Replacements in an antibody Fv against an archaeal IclR-type helix-turn-helix protein

The target was an archaeal protein containing an IclR-type helix-turn-helix domain.

Target sequence, possibly one domain of the protein: MVNLFLDFLGDNPTTRLLEFLITGREFDYSLTDMAKNAGIGWSTIHRILPRLIKQKIVVETREIGRAKLFKLNQKNEEVKKLIELYDGLLAKQLEQIKEKNLLVAAK

Starting Fv: VH: EVQLQQSGAELVRPGALVKLSCKASGFTFTDHKMHWVKQRPEQGLEWIGRIKPENGDTIYDPKFQGKASITADTSSNTAYLQLSSLTSEDTAVYYCARVSDEMLTDVFDYWGQGTSVTVSS VL: DIQMTQSPASLSVSVGETVTITCRASENIDGYLAWYQQKQGKSPQLLVYAVELLLDGVPSRFSGSGSGTQYSLKINSLQSEDFGNYYCQHGGSYPPITFGGGTKLEIK

Structure prediction before any mutation:
């Protein structure tokens, strides 16, 4: 499946992290989980995440054992618009799939 | 500029109690965890515990449970380490240290100058 | 408790040489590793956090590496101001926080 979010915004560590957090917006994650699932390096997440926290795009939720956990801040107005963009791109992709399926069935 | 100013050297008898202070300036005290670290002569660093000044939450190394009590006074921006039932094993330099708010991990970006405690009979 | 085993305990080396200090954790610490320098009579100072990230102002001749249970601090082209004690630290919120036993670096 083509990743329309990364195609639209560019494929970089920040957009990879945001895309992961948007898709998993109902959960919080450790730094290790975010780095692994977003496909970004350990040093990279330590470089990019602090700015996202300062801008309140990402928030720390809790500390459990050795890990701080973080979550997309769905109360942030810029985050809400990013989610709308993501959901809109996904809906467009699904509509294109439906059209392709209708053309095949009409044959 | 960030500063952690610790109280002066202590010479005390076994069995006594001592309370060390660490006055913070140059940053928002309630935004940072404050830690205490022990260093005996010619030995390494031992973590004692930490406090969150915003709510008073403390965690201690089990070795210091019952020995150490960490408190904070947000009105004076001061953290305290109280050591009880002192023995020769408590003779050390004691540091306070601040956790960075920008590095996502509990690392100590600023340290106090240290307070020497000498327990002698 | 996570134990941090640091080696060597001491080194005596010449200016310009390359030094490697190692730190082994008793269990995986997931890159929550920092390095401190402590000069005689002074407080410790943070050099490296998150395994390999240098604090601003730390010379590029310092480098950190490692993963899992094995970590290293390397000093290339040692300078006279680099002498002192070096400590690794488990740097997460995992209590208790532990330090390595230290490495005394002496300049010949």
């Amino acid at each position: 499946m083509v990743n329309l979010f990364l195609d639209f915004l560019g494929d970089n560590p920040t957009t990879r992290l945001l895309e992961f957090l948007i898709t998993g917006r109902e959960f919080d994650y450790s730094l290790t989980d975010m780095a692994k699932n977003a496909g970004i390096g350990w040093s990279t997440i330590h470089r990019i995440l602090p700015r996202l926290i300062k801008q309140k795009i990402v928030v720390e939720t809790r500390e459990i054992g050795r890990a701080k956990l973080f979550k997309l801040n769905q109360k942030n107005e810029e985050v809400k618009k990013l989610i709308e963009l993501y959901d809109g791109l996904l809906a467009k992709q699904l509509e294109q799939i439906k059209e392709k399926n209708l053309l095949v069935a009409a044959k | 500029e960030v500063q952690l100013q610790q109280s002066g050297a202590e010479l005390v008898r076994p069995g006594a109690l001592v309370k060390l202070s660490c006055k913070a300036s140059g940053f928002t005290f309630t935004d940072h965890k404050m830690h205490w670290v022990k260093q005996r002569p010619e030995q390494g660093l031992e973590w004692i515990g930490r406090i969150k000044p915003e709510n008073g939450d403390t965690i201690y190394d089990p070795k210091f449970q019952g020995k150490a009590s960490i408190t904070a006074d947000t009105s004076s921006n001061t953290a305290y380490l109280q050591l009880s039932s002192l023995t020769s094993e408590d003779t050390a330099v004691y540091y306070c240290a601040r956790v960075s708010d920008e590095m996502l991990t509990d690392v100590f970006d600023y340290w106090g100058q240290g307070t020497s405690v000498t327990v002698s009979s | 408790d996570i134990q941090m085993t640091q080696s060597p305990a001491s080194l005596s080396v010449s200016v310009g040489e390359t030094v490697t200090i190692t730190c082994r954790a008793s269990e995986n610490i997931d890159g929550y590793l920092a390095w401190y320098q402590q000069k005689q009579g002074k407080s410790p100072q943070l050099l490296v956090y998150a395994v390999e990230l240098l604090l601003d102002g730390v010379p590029s001749r310092f480098s950190g590496s490692g993963s899992g249970t094995q970590y290293s601090l390397k000093i290339n082209s040692l300078q006279s101001e680099d002498f002192g004690n070096y400590y690794c630290q488990h740097g997460g919120s995992y209590p208790p926080i532990t330090f390595g036993g230290g490495t005394k670096l002496e300049i010949k």

The site combined a helical face, including Leu31, Trp42, Ser43, His46, Leu49 and Pro50, with strand and loop residues between Glu63 and Lys68. None of these binders was made or assayed, and all structures and binding effects were computed. Binder residues are marked HC (heavy chain) or LC (light chain) and numbered sequentially along each chain; unmarked residues belong to the target.

1. With HC leucine 104 to phenylalanine, the Fv was expected to bind far less tightly than the starting design. The leucine, in CDR-H3, had nestled against Leu31, His46, Leu49 and Pro50. The candidate could not be placed reliably, perhaps because a rigid ring suited this largely nonpolar patch poorly.

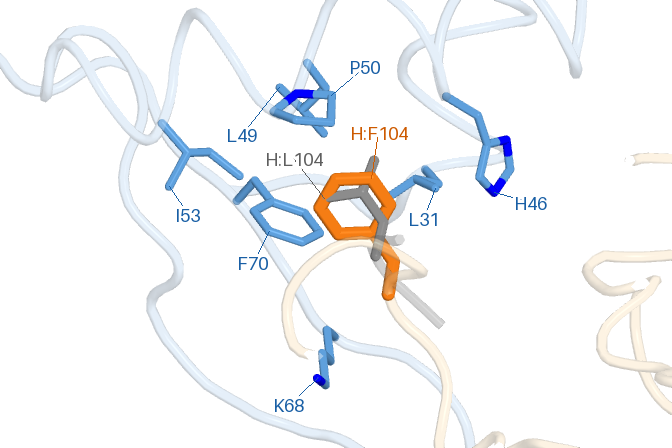
HC leucine 104 to phenylalanine near Leu31, His46, Leu49 and Pro50, with the old side chain gray, the new one orange and target residues blue. Throughout, dashed lines are the polar contacts of just the one model drawn; the text goes by what most predictions agree on, which may be fewer bonds.

2. My read on LC isoleucine 29 to valine, tyrosine 32 to histidine and glycine 92 to aspartate was a probable loss in affinity. LC Val29 and LC Asp92 leaned on Arg66, and LC His32 still met Trp42. Hydrogen bonds formed elsewhere, but those from LC Gly31 to Trp42 and LC Glu52 to Ser43 disappeared.

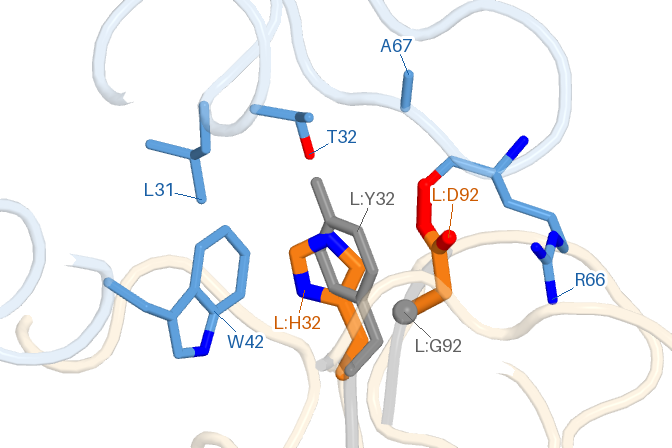
LC tyrosine 32 to histidine and glycine 92 to aspartate, with Trp42 and Arg66.

3. HC lysine 52 to tyrosine, LC aspartate 30 to isoleucine and LC alanine 50 to threonine: a much worse predicted binder. The first two removed charges that had paired with Glu63 and Arg66, and the third added bulk beside His46. No dependable pose emerged to show which mattered.

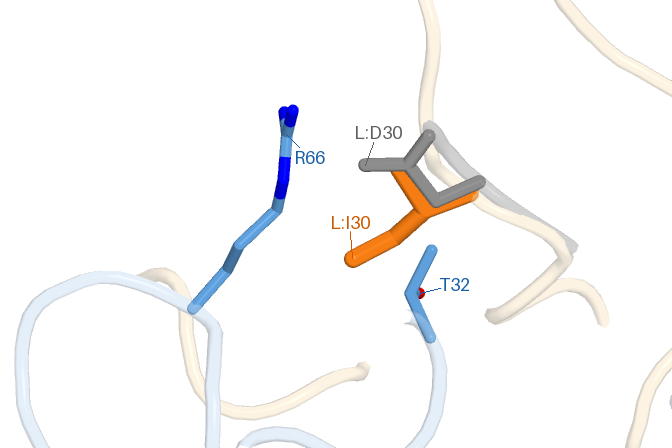
LC aspartate 30 to isoleucine, overlaid on the earlier pose, with Thr32 and Arg66.

4. With HC threonine 105 to valine, LC asparagine 28 to lysine and LC tyrosine 32 to threonine, weaker binding was expected. HC Val105 only grazed His46, as threonine had. CDR-L1 gave up both a backbone hydrogen bond to Arg66 and ring packing against Trp42, plausibly explaining the decline.

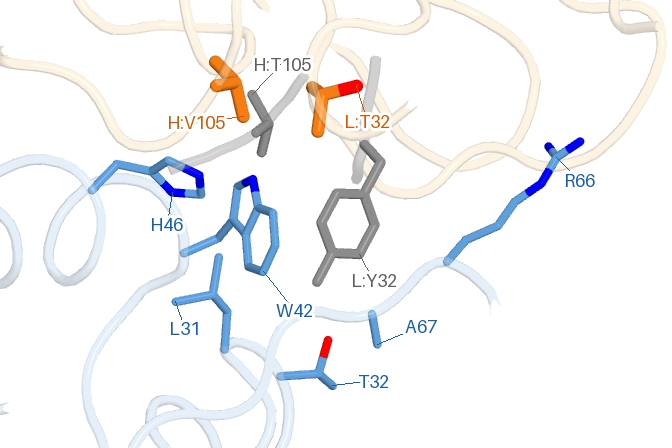
LC tyrosine 32 to threonine and HC threonine 105 to valine, with Trp42 and His46.

5. I read HC threonine 105 to aspartate, LC glycine 92 to tyrosine and LC tyrosine 94 to serine as a probable gain in affinity. Two glancing contacts firmed up: HC Asp105 hydrogen-bonded to His46, and LC Tyr92 lay against Arg66. LC Ser94 kept its predecessor's Arg66 contact and hydrogen-bonded to the Gly65 backbone. Arg66 lost its bond to LC Asn28 but gained LC Ile2 packing and an LC Glu27 salt bridge, while the HC Leu104 backbone bonded to Lys68. No replacement could be credited alone, and all three passed into the new incumbent.

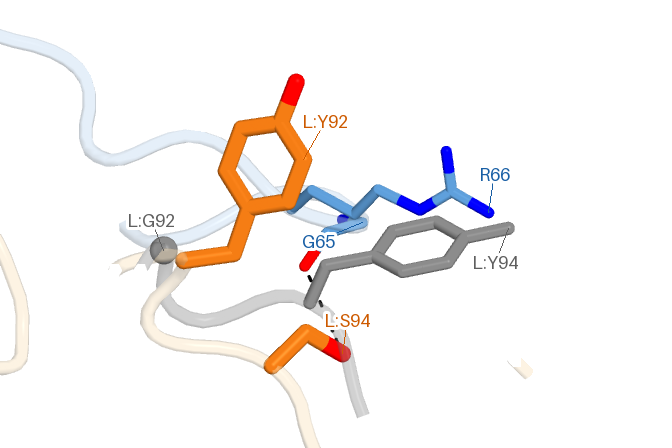
LC tyrosine 94 to serine and glycine 92 to tyrosine, with Gly65 and Arg66.

6. With HC aspartate 105 to glycine, LC glutamate 52 to aspartate and LC tyrosine 92 to glycine, the candidate was expected to bind far less tightly. The shortened residues surrendered hydrogen bonds to His46 and Ser43 and packing on Arg66. Salt bridges to Glu63 and Lys68 also went, and new polar contacts apparently did not compensate.

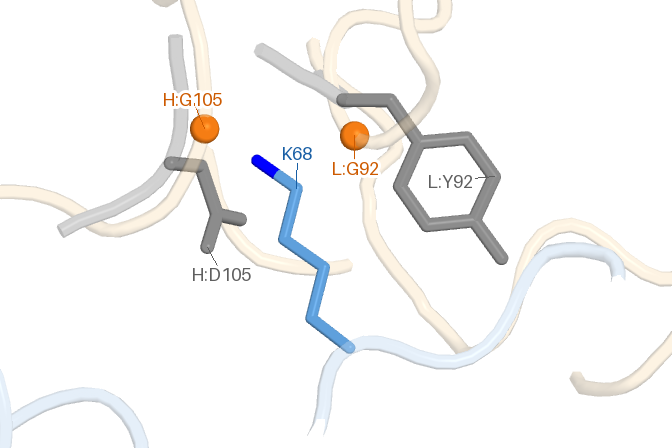
HC aspartate 105 to glycine and LC tyrosine 92 to glycine, with Lys68 and the old binder overlaid on the new pose.

7. My read on LC serine 93 to glutamine was probably a large loss in affinity. This CDR-L3 serine had brushed Glu63, Arg66, Ala67 and Lys68; glutamine brushed only Arg66 and Ala67. Space may have been tight, but the contacts did not explain so large an effect.

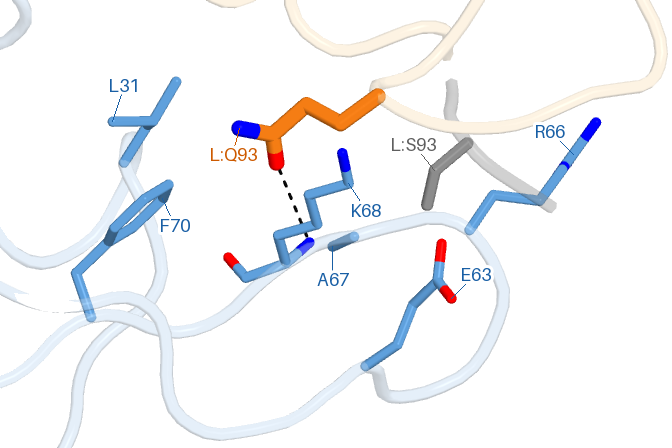
LC serine 93 to glutamine, with Glu63, Arg66, Ala67 and Lys68.

8. LC tyrosine 32 to methionine: a much worse binder, by prediction. The CDR-L1 tyrosine had rested against Leu31 and Trp42, whereas methionine only skimmed Trp42 and His46. A flexible chain seemed a poor substitute for the broad, flat ring.

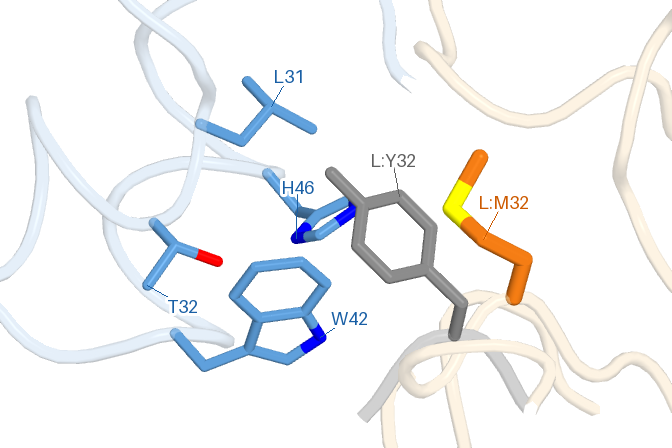
LC tyrosine 32 to methionine, with Leu31, Trp42 and His46.

9. With HC aspartate 105 to glutamine, LC aspartate 30 to threonine and LC serine 93 to alanine, much weaker binding was expected. HC Gln105 let go of His46, LC Thr30 stayed peripheral, and LC Ala93 settled against Lys68. The HC Lys33 salt bridge to Glu63 and the HC Leu104 backbone bond to Lys68 both vanished.

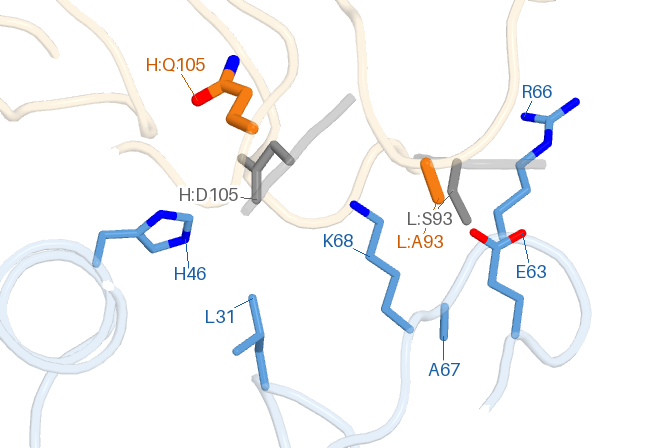
LC serine 93 to alanine and HC aspartate 105 to glutamine, with His46 and Lys68.

10. I read HC leucine 104 to glycine, LC tyrosine 32 to aspartate and LC tyrosine 92 to arginine as a likely steep loss in affinity. The pose was unresolved. The replacements stripped nonpolar surface from the helical contact and put a positive charge where tyrosine had met Arg66; either could have hurt.

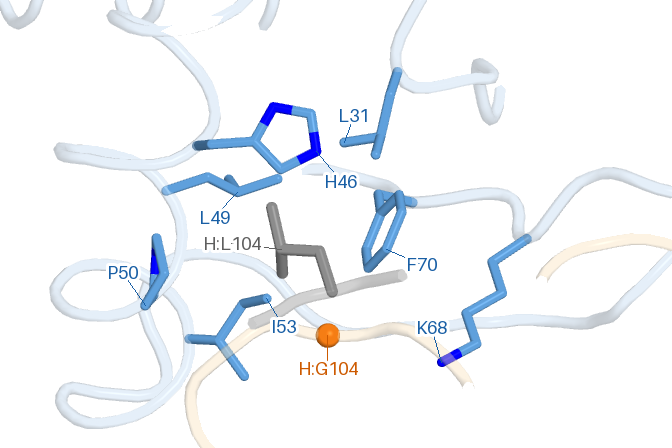
HC leucine 104 to glycine, overlaid on the earlier pose, with Leu31, Leu49 and Pro50.

11. HC lysine 33 to isoleucine, HC leucine 104 to aspartate and LC glutamate 52 to aspartate: a far worse predicted binder. No trustworthy pose resulted. A carboxylate facing Leu31 and Leu49 was probably costly, though the candidate also removed a Glu63 charge partner and shortened the side chain reaching Ser43.

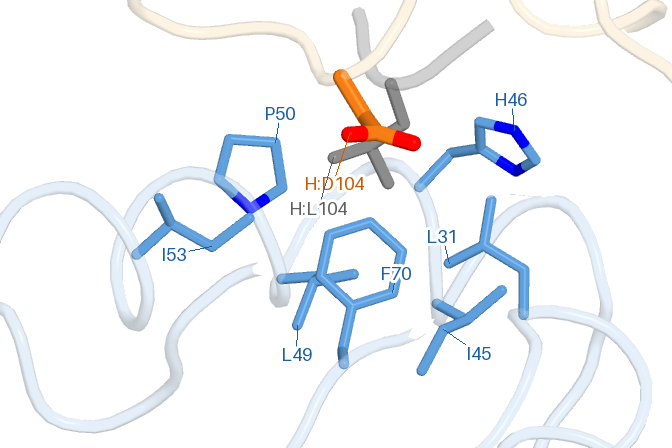
HC leucine 104 to aspartate, with Leu31, Ile45 and Leu49.

12. With HC methionine 103 to leucine, LC leucine 53 to isoleucine and LC serine 94 to isoleucine, the Fv was expected to bind less tightly. A faint His46 contact disappeared at HC Leu103, and LC Ile53 no longer packed against Arg47. LC Ile94, lacking a hydroxyl, traded the hydrogen bond to Gly65 for simple packing.

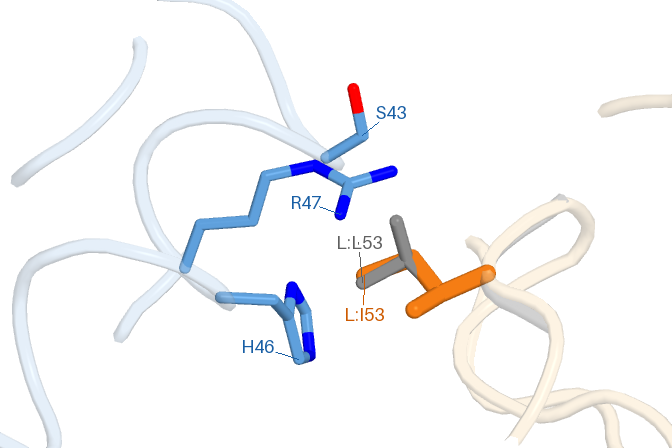
LC leucine 53 to isoleucine, with Ser43, His46 and Arg47.

13. My read on LC tyrosine 32 to proline was probably a severe loss in affinity. The complex could not be modelled with confidence. Proline removed the aromatic ring that had covered Leu31 and Trp42, and its constrained backbone may also have distorted CDR-L1.

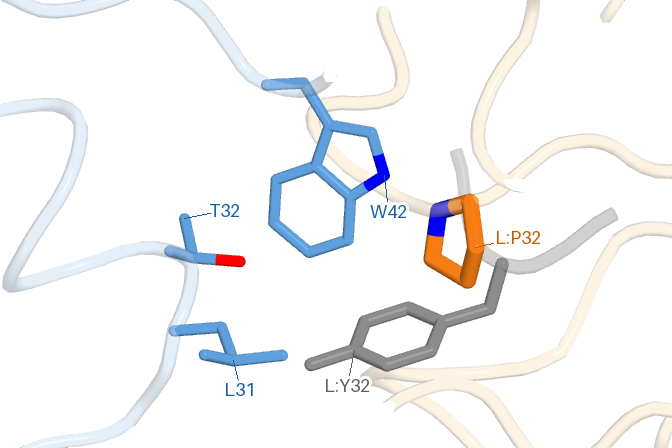
LC tyrosine 32 to proline, with Leu31, Thr32 and Trp42.

14. LC asparagine 28 to lysine, glycine 31 to lysine and tyrosine 32 to phenylalanine: a much worse binder, as computed. LC Lys28 stayed marginal, LC Lys31 exchanged a backbone bond to Trp42 for packing, and LC Phe32 held Leu31 but not Trp42. Despite new contacts elsewhere, polar links to Ser43, His46 and Glu63 broke, suggesting a shifted interface.

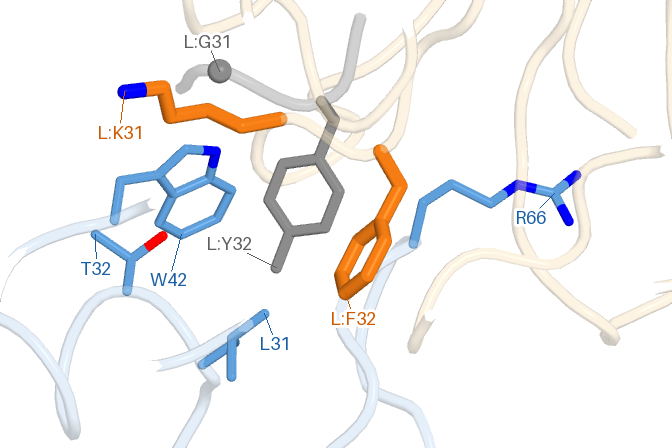
LC tyrosine 32 to phenylalanine and glycine 31 to lysine, with Leu31 and Trp42.

15. With LC aspartate 30 to glutamate, the binder was expected to bind more tightly. This CDR-L1 replacement kept the charge and added one methylene. Both residues only lightly touched Thr32 and Trp42, so their contacts left the gain unexplained. The candidate became the incumbent.

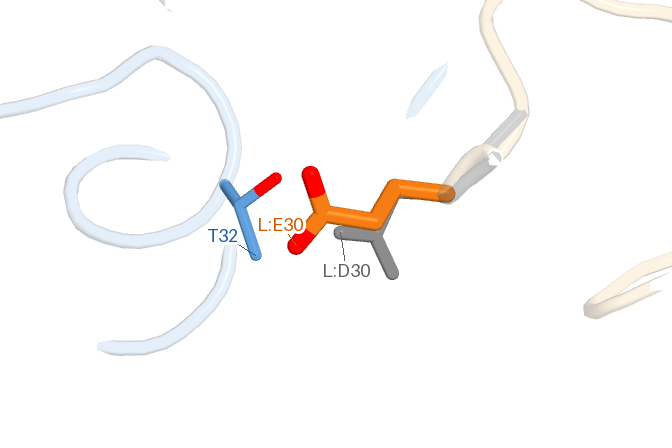
LC aspartate 30 to glutamate, with Thr32.

16. I read HC leucine 104 to phenylalanine, now on this incumbent, as a probable large loss in affinity. The ring kept leucine's packing partners and added Ile53 and Phe70, but the backbone bond to Lys68 was lost. LC Tyr32 also stopped packing against Leu31, and LC Ser93 against Lys68. The extra bulk may have displaced neighbouring contacts.

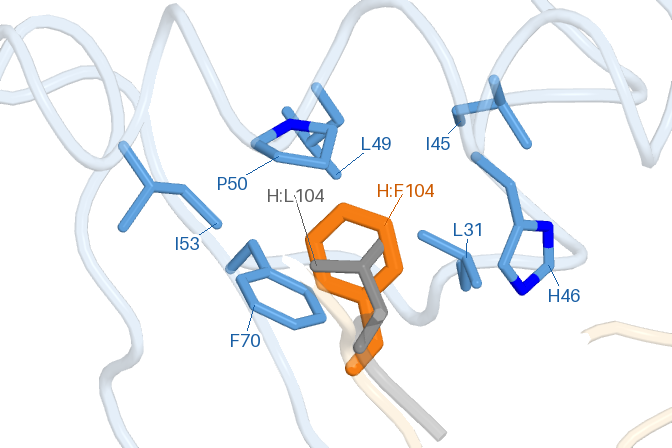
HC leucine 104 to phenylalanine, with Leu31, Leu49, Ile53 and Phe70.

17. HC aspartate 105 to arginine, LC glutamate 27 to tyrosine and LC serine 94 to isoleucine: a far worse binder in the prediction. The original side chains had made polar contacts with His46, Arg66 and Gly65, respectively. With all three changed and the pose uncertain, their contributions could not be separated.

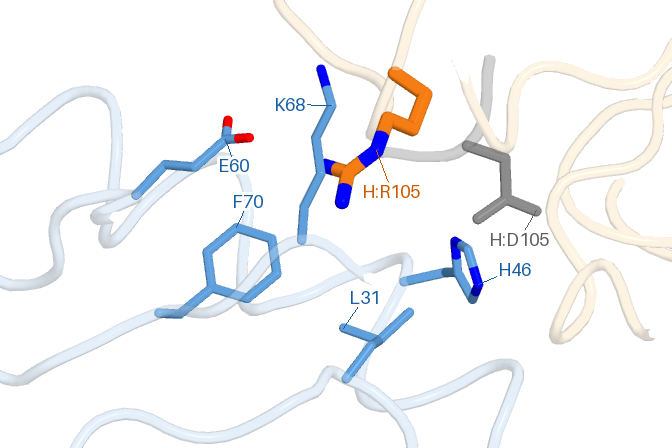
HC aspartate 105 to arginine, with His46, Glu60 and Lys68.

18. With HC leucine 104 to phenylalanine, LC glutamate 27 to aspartate and LC glutamate 52 to histidine, far weaker binding was expected. No convincing pose was found. The phenylalanine had already fared badly alone, and altering the glutamates that reached Arg66 and Ser43 may have added to the cost.

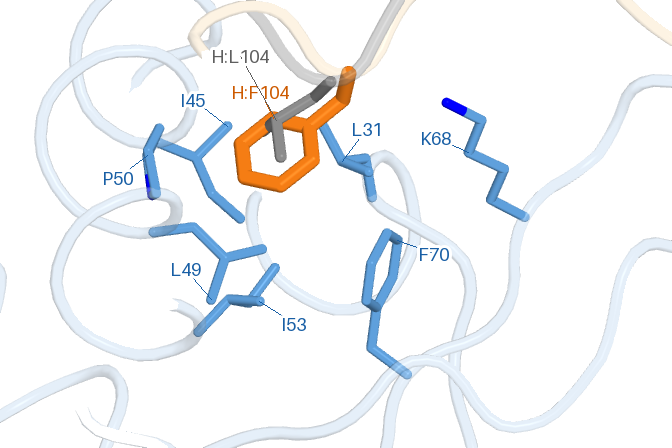
HC leucine 104 to phenylalanine, with Leu31, Leu49, Pro50 and Lys68.

Candidate 15 was the best overall, predicted to bind far better than the start, with moderate confidence in its modelled interface. It carried HC threonine 105 to aspartate, together with LC aspartate 30 to glutamate, glycine 92 to tyrosine and tyrosine 94 to serine.

Final Fv: VH: EVQLQQSGAELVRPGALVKLSCKASGFTFTDHKMHWVKQRPEQGLEWIGRIKPENGDTIYDPKFQGKASITADTSSNTAYLQLSSLTSEDTAVYYCARVSDEMLDDVFDYWGQGTSVTVSS VL: DIQMTQSPASLSVSVGETVTITCRASENIEGYLAWYQQKQGKSPQLLVYAVELLLDGVPSRFSGSGSGTQYSLKINSLQSEDFGNYYCQHGYSSPPITFGGGTKLEIK

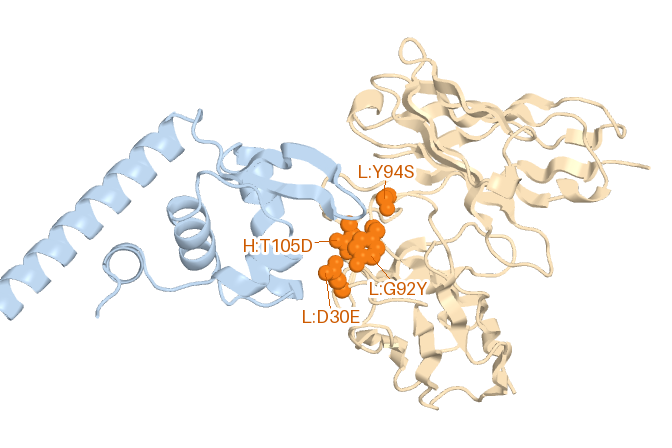
The final complex, with the target pale blue, the binder pale orange and side chains differing from the start as orange spheres.

On the helical face, the predictions favored leucine at HC 104 against the patch around Leu31 and Leu49, and tyrosine at LC 32 against Leu31 and Trp42. Single replacements supported both, as they did a small serine at LC 93 and glutamate over aspartate at LC 30.

The remaining preferences rested on grouped replacements and modelled contacts. HC Asp105, LC Glu52 and the LC Gly31 backbone supplied hydrogen bonds to His46, Ser43 and Trp42. The target's loop was held by an aromatic LC Tyr92 and an acidic LC Glu27 at Arg66, with a small, polar LC Ser94 at Gly65. HC Lys33 and HC Asp106 complemented the charges of Glu63 and Lys68.

The predictions argued against phenylalanine at HC 104, methionine or proline at LC 32, glutamine at LC 93, and combinations that dismantled the polar network. They favored keeping the surrounding contacts intact over having one larger side chain touch more of the target.